Minibinder replacements against ribosomal silencing factor RsfS

The target is ribosomal silencing factor RsfS from Thermoleophilaceae.

Target sequence: MTPRELPKATGAPARPEAPAGDAASPTSRGEQLAERIARIALEKKAEDVLILDLRSLVGFTDFFVLASGRSDRQARAVAEAVREQLKAAGVVPARVEGERDARWILLDYLDCVVHVFTPEAREYYRLEHLWAEAPVRRFD

Starting binder: MEEEEEAILERILKLLDPESYSENQKKIKEYLLEVAKESPSIFKRIIRLLVTQAIENPDRDYSRFVHLLIFELMKSRFQ

Predicted starting complex, target first:
């Protein structure tokens, strides 16, 4: 995996709007967030980590990050690590769903939505197939 | 069967009207959860309809509501 450098916080001049749907564009804020989340999931030993690029498909988010834990306990641990590490950086989710049974946990960070599954739920739902037109990037 | 499913889908589209959905979110969710249980066929068609609506209407609040409906419906089936 090749981590991407976060954008600098210094004041930059105003920029024209980036072209929509260009997955080869320079790393955006939402893309950097998705990559950071994918790294956290891998550090917690999540499997089948994917980023889906939804920027050209939908208006509610830019990226999905999908990850699987080996059990409901590990899926919960992955989601907790994401929440804790992002909170330390001042980023909190707008919505959290599914933590109680931990078979499919959703963390909505607006620019990115995180989906953490148990293996059975990942196979049953096949969420990435619902959004099959999205470019997919694997992490391992 | 096929005719009944079309009527259900047409009703769902009317409920998901971008101009009025926000006032009826709970009602829409309750209706979808009820009708999606009628068969595996209507469930799959409802999910496909919702994905299409999220793509075709890029308004952030509308597509976000539709995405949450997809999540709720799919989660209700894994028991």
């Amino acid at each position: 995996m090749t981590p991407r450098e976060l954008p600098k916080a210094t004041g930059a001049p105003a920029r024209p709007e980036a072209p929509a749907g260009d997955a080869a564009s320079p790393t955006s804020r939402g893309e950097q967030l998705a990559e950071r989340i994918a790294r956290i999931a891998l550090e917690k030993k999540a499997e089948d980590v994917l980023i889906l690029d939804l920027r050209s498909l939908v208006g509610f988010t830019d990226f999905f990050v999908l990850a699987s834990g080996r059990s409901d306990r590990q899926a919960r641990a992955v989601a907790e690590a994401v929440r804790e590490q992002l909170k330390a950086a001042g980023v909190v989710p707008a919505r959290v769903e599914g933590e109680r049974d931990a078979r499919w946990i959703l963390l909505d960070y607006l620019d990115c939505v995180v989906h953490v599954f148990t293996p059975e739920a990942r196979e049953y739902y096949r969420l990435e197939h619902l959004w099959a037109e999205a470019p997919v990037r694997r992490f391992d | 069967m096929e005719e009944e499913e079309e009527a259900i889908l047409e009703r769902i589209l009317k409920l998901l009207d971008p101009e009025s959905y926000s006032e009826n979110q709970k009602k829409i969710k309750e209706y979808l959860l009820e009708v999606a249980k009628e068969s595996p066929s209507i469930f799959k068609r409802i999910i496909r309809l919702l994905v299409t609506q999220a793509i075709e209407n890029p308004d952030r609040d509308y597509s976000r509501f539709v995405h949450l409906l997809i999540f709720e419906l799919m989660k209700s089936r894994f028991q």

All structures here are computed models, and the binding outcomes are predictions drawn from them, not measurements.

Following H67L and F71W in the binder's fourth helix, the target is predicted to be bound worse than by the parent, the best design so far. L67 keeps the histidine's contact with target F60 but loses target F64. W71 adds target G98 to the phenylalanine's partners, E97, W104 and L106, while binder I70 loses target W131. Either replacement could be responsible.

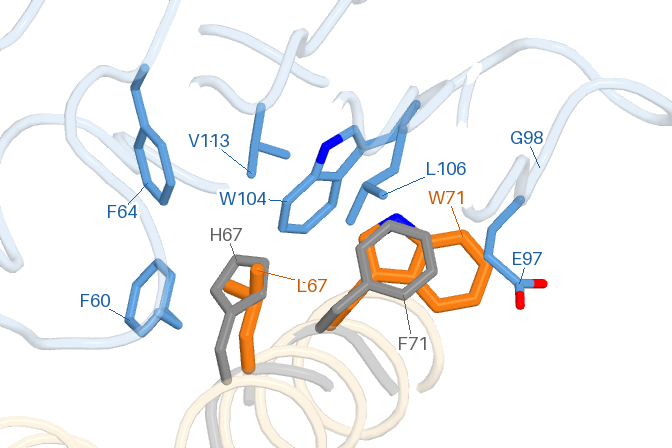
H67L and F71W near target F60, F64, W104 and L106, with old side chains gray, new ones orange and target residues blue. Here and below, any dashes link polar atoms that lie close in one sampled model; a bond that most other predictions lack is treated as absent in the text.

Given R64E and R77H, the model expects greatly diminished binding and cannot place the binder reliably. In the parent, R64 forms a salt bridge with target D108, and R77 hydrogen-bonds through the backbone to target Y124. A glutamate facing an aspartate suggests repulsion, though neither replacement is tested alone.

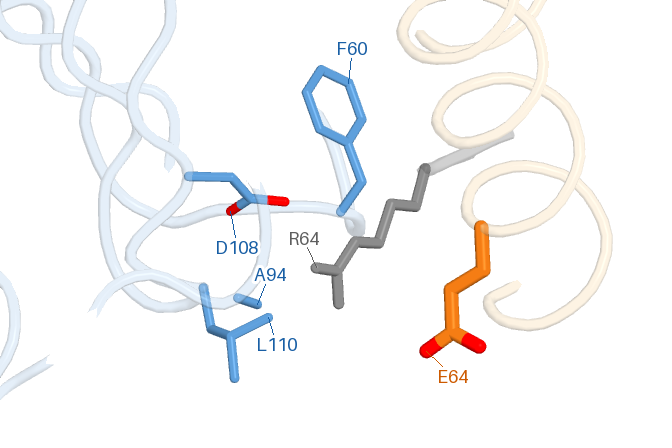
R64E with target F60, D108 and L110.

Between the parent and the L68P, F71L variant, the better predicted binder is the parent, by far. The variant has no dependable docked position. L68 ordinarily rests against target R95, and a proline here probably disrupts the fourth helix, obscuring any effect of L71.

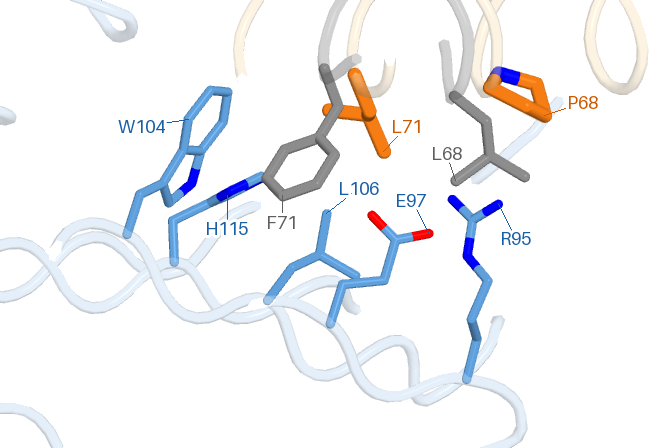
L68P and F71L with target R95, E97, W104 and L106.

Consider I70V. Relative to the parent, predicted affinity is lowered. Isoleucine lies against target W131, whereas valine only grazes target L130, and binder K75 loses its hydrogen bonds to target W104 and Y125. The extra carbon seems necessary to reach the tryptophan.

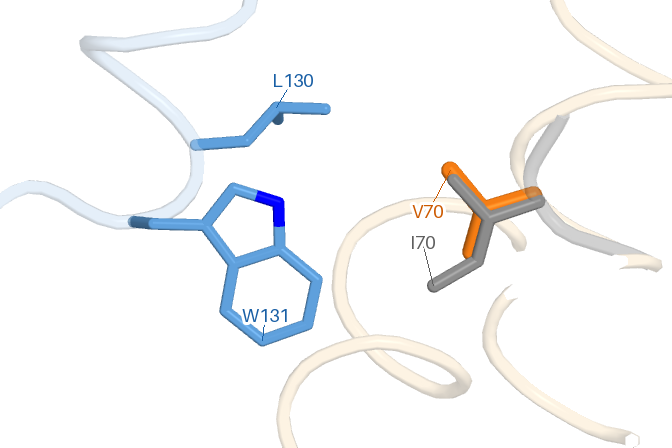
I70V with target L130 and W131.

Following L68A, the target is expected to be bound worse than by the parent. Leucine packs against R95 on a target strand, and alanine hardly reaches it, presumably leaving that surface uncovered.

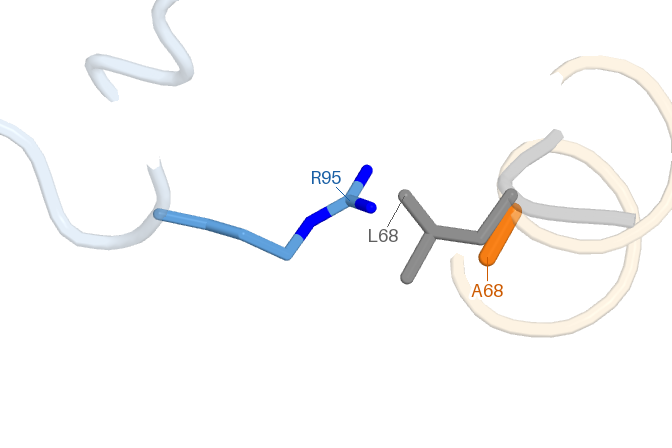
L68A with target R95.

Given M74I and K75Y, the model expects much weaker binding and settles on no trustworthy complex. The parent's flexible M74 fits among target W104, Y125 and L130, while K75 pairs with target D101 and hydrogen-bonds to W104 and Y125. A branched isoleucine may fit poorly, and tyrosine removes the charge, but their effects cannot be separated.

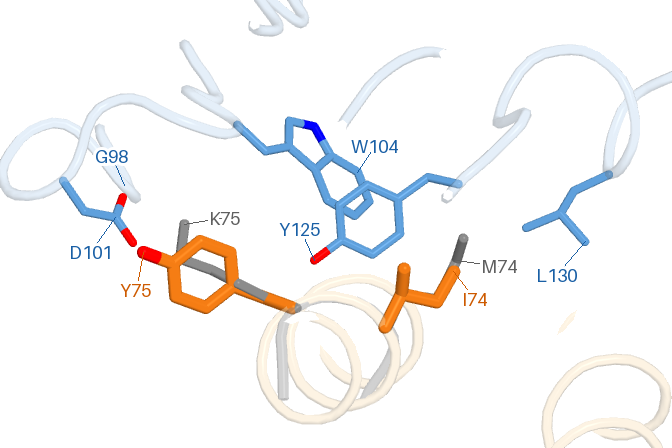
M74I and K75Y, overlaid on the parent's pose, with target D101, W104, Y125 and L130.

Of the parent and the L68Y variant, the better predicted binder is the variant. Where leucine meets only target R95, tyrosine also covers target L106 and D108 and hydrogen-bonds to D108. A broad ring appears to suit this stretch of sheet. L68Y is carried forward.

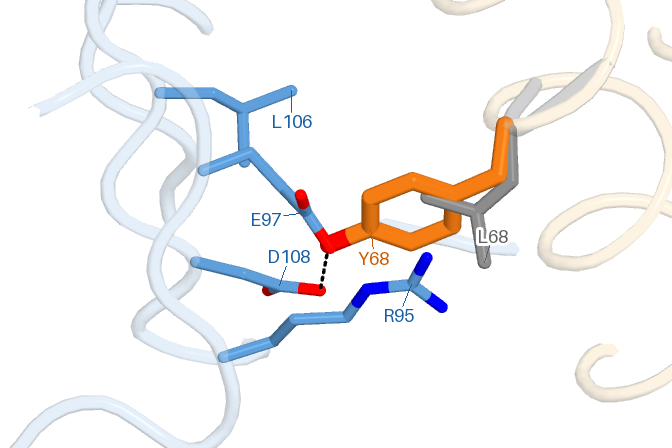
L68Y, with the earlier binder overlaid on the variant's pose, near target R95, L106 and D108.

Consider F71V with F78Y. Predicted affinity is raised relative to the parent. V71 retains target W104 and L106 but gives up E97. Y78, near the binder's C-terminus, retains target R103, Y124 and Y125 but gives up A121. Binder K75 also loses its salt bridge to target D101, so the contacts do not explain the gain. Both replacements join the parent.

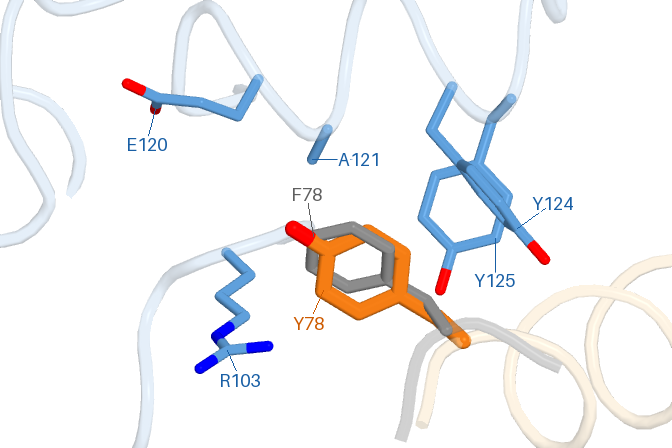
F78Y with target R103, A121, Y124 and Y125.

Following R64L and Y68Q, the target is predicted to be bound far worse than by the parent. L64 leans on target F60 in place of the arginine's salt bridge to D108. Q68 keeps target R95 but loses L106 and the hydrogen bond to D108. Giving up both links to the aspartate, along with the ring, plausibly accounts for the drop.

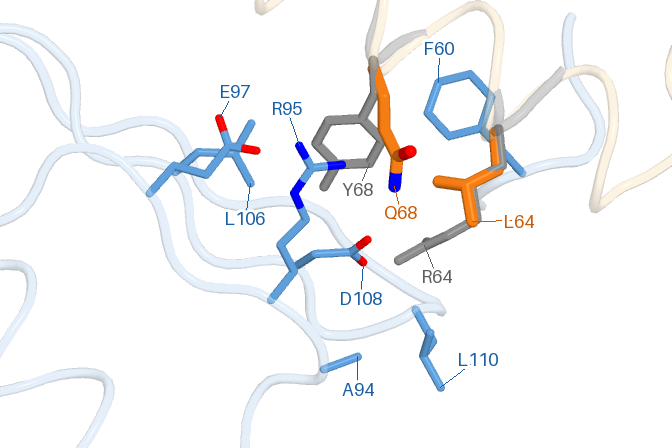
R64L and Y68Q with target F60, R95, L106 and D108.

Given P58K and H67F, the model expects improved binding. In the loop before the binder's fourth helix, proline only brushes target G59, whereas lysine lies along target L57 and V58 and hydrogen-bonds to the L57 backbone. F67 extends the histidine's contacts with target F60 and F64 to L106 and W131, a greasy patch that likely suits a nonpolar ring. Either may contribute, and both are kept.

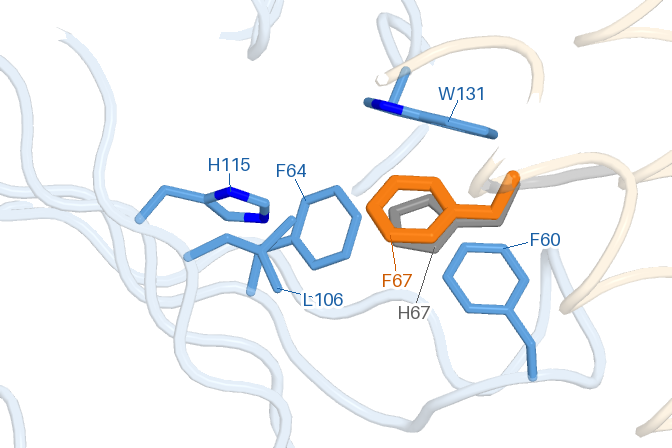
H67F with target F60, F64, L106 and W131.

Of the parent and the A54W variant, the parent is predicted to bind much better. A54, in the binder's third helix, makes only glancing contacts. Tryptophan presses against target V58, F60, F64 and W131, but binder V51 loses target W131, I55 loses target L57, and S63 loses its hydrogen bond to target F60. The bulk seems to wedge these neighbors away.

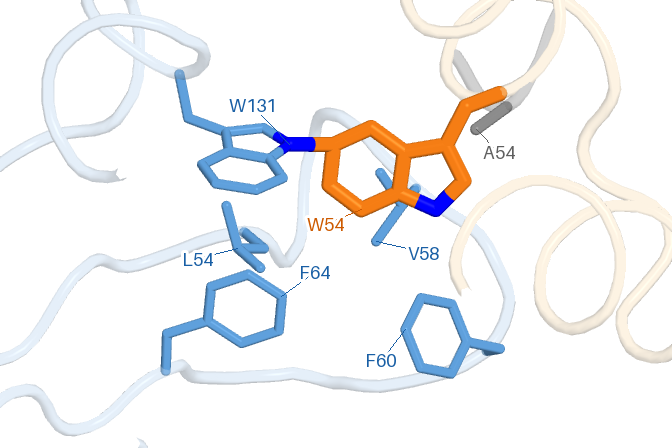
A54W with target V58, F60, F64 and W131.

Consider V51N, also in the third helix. Predicted affinity falls below the parent's. Asparagine trades valine's packing on target W131 for hydrogen bonds to W131 and the L130 backbone, while binder I55, I70 and M74 each lose a hydrophobic contact. The polar bonds apparently do not repay the lost packing.

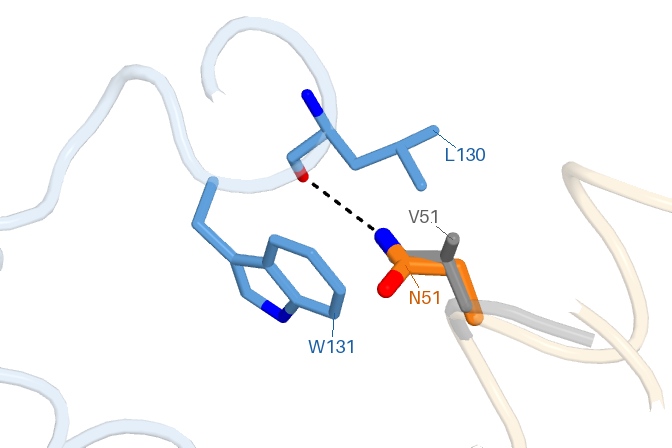
V51N with target L130 and W131.

Following Y68W and R77L, the target is expected to be bound worse than by the parent. W68 covers target R95, E97 and L106 as tyrosine does, and touches D108 without the hydrogen bond. L77 loses the arginine's backbone hydrogen bond to target Y124 and most of its packing there. Binder F67 also loses target L106. The cost could come from either site.

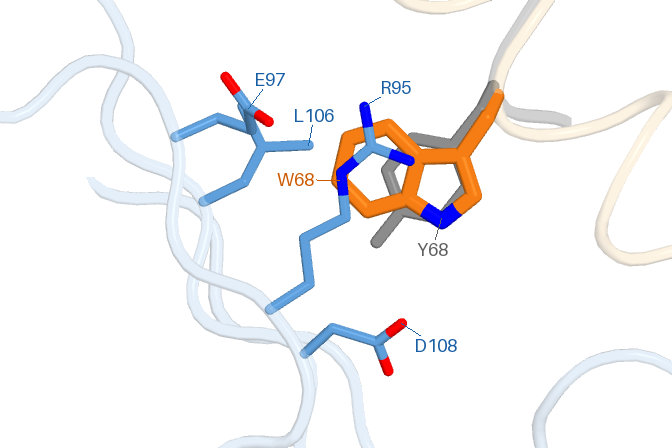
Y68W with target R95, E97, L106 and D108.

Given Y68F, the model expects essentially unaltered binding, and the parent stays. Phenylalanine packs against target R95, E97, L106 and D108 with no hydrogen bond. This suggests that the ring, more than the hydroxyl, supplies tyrosine's benefit.

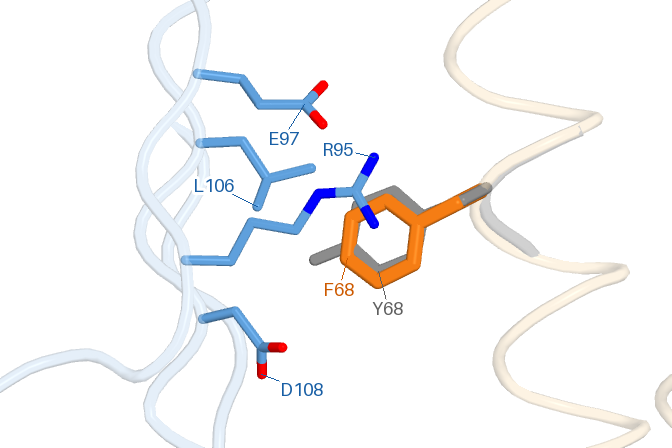
Y68F with target R95, E97, L106 and D108.

Between the parent and the A54W, I55F variant, the parent is by far the better predicted binder. W54 again lies against target V58, F60, F64 and W131, and F55 adds W131 to the isoleucine's contact with target L57. Binder I47, V51 and S63 all lose interactions. Since A54W fares similarly alone, the tryptophan is the likely cause.

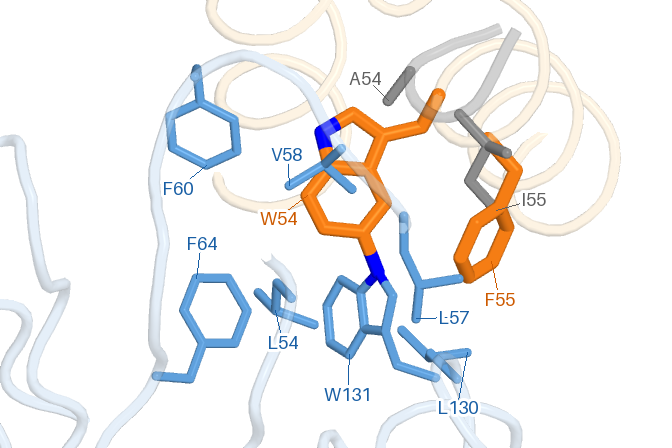
A54W and I55F with target L57, V58, F60, F64 and W131.

Consider K58P with Y68A. Predicted affinity is sharply lowered relative to the parent. The restored proline gives up the lysine's hold on target L57 and V58, and alanine reduces the ring's broad footprint to a faint touch on target R95. Alanine here is already unfavorable on its own in an earlier round, so the proline's share is uncertain.

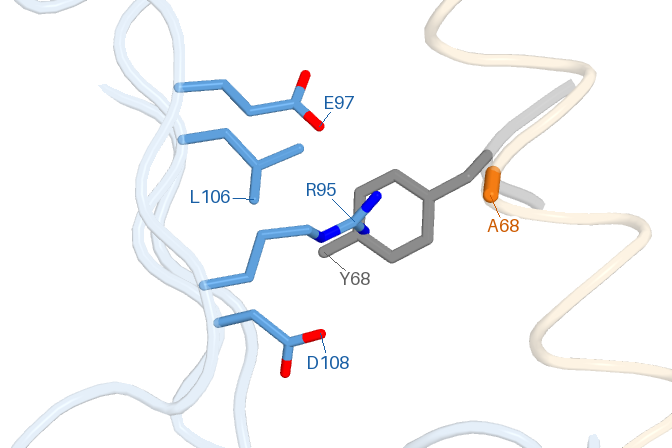
Y68A with target R95, E97, L106 and D108.

Following Y78R, the target is predicted to be bound about as well as by the parent, which is retained. Arginine loses the tyrosine's packing on target R103, Y124 and Y125 and puts its positive charge near R103. The contacts do not explain why this costs so little, although a position near the chain's end may be forgiving.

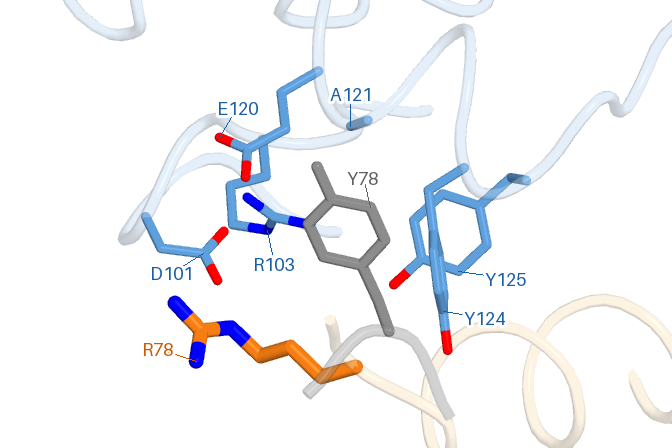
Y78R with target R103, Y124 and Y125.

Given F67V and Y68P, the model expects greatly diminished binding and finds no convincing arrangement. Two rings are removed, one from the patch around target F60 and W131 and one from the sheet around target R95. As before, proline probably disturbs the helix as well.

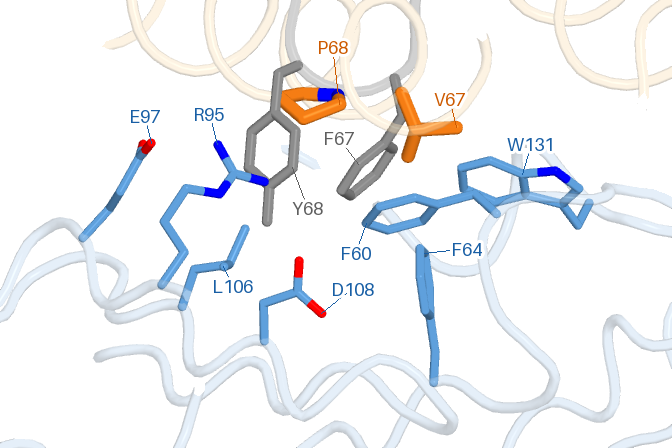
F67V and Y68P with target F60, F64, R95, L106 and W131.

Of the parent and the K58R variant, neither is predicted to bind appreciably better, so lysine stays. Arginine also lies along target L57 and V58, with hydrogen bonds to the backbone of target R55 and V58 instead of L57. Either long, basic side chain seems able to serve this loop.

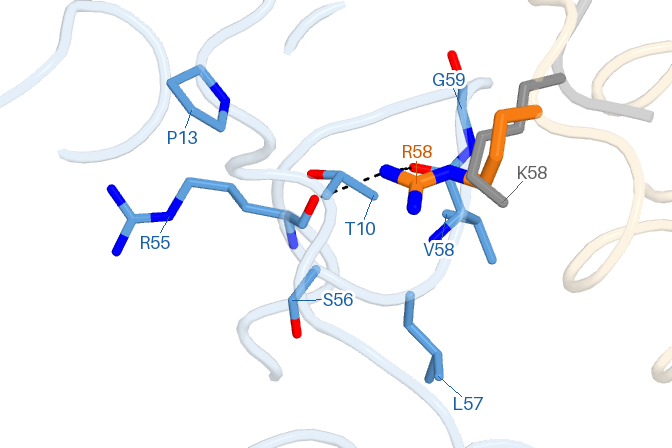
K58R with target R55, L57 and V58.

The best design overall carries P58K, H67F, L68Y, F71V and F78Y. It is predicted to bind far better than the starting binder, and its interface is modeled with confidence.

Final binder: MEEEEEAILERILKLLDPESYSENQKKIKEYLLEVAKESPSIFKRIIRLLVTQAIENKDRDYSRFVFYLIVELMKSRYQ

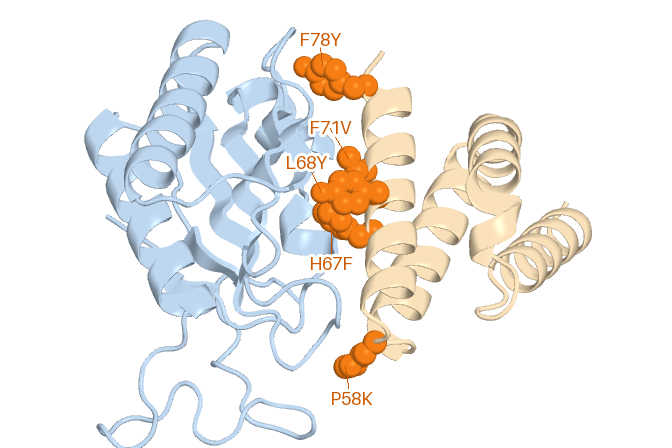
The whole final complex, with the target pale blue, the binder pale orange and side chains that differ from the start as orange spheres.

The predictions favor an intact fourth helix on the binder, with phenylalanine at 67 against target F60, F64, L106 and W131, and tyrosine or phenylalanine at 68 across the sheet around target R95. Around these they favor hydrophobic side chains, with V51 and I70 on target W131 and M74 among target W104, Y125, L127 and L130. Valine suffices at 71, and 78 tolerates tyrosine or arginine. Lysine or arginine at 58 suits the target's L57 and V58 loop. Binder R64, paired with target D108, and K75 and R77 look worth keeping, though each is replaced only alongside another change.

The predictions argue against proline or alanine at 68, tryptophan in place of the small A54, a shorter side chain at 70 and a polar asparagine at 51. Added contacts appear to be a poor trade when they displace the hydrophobic packing nearby.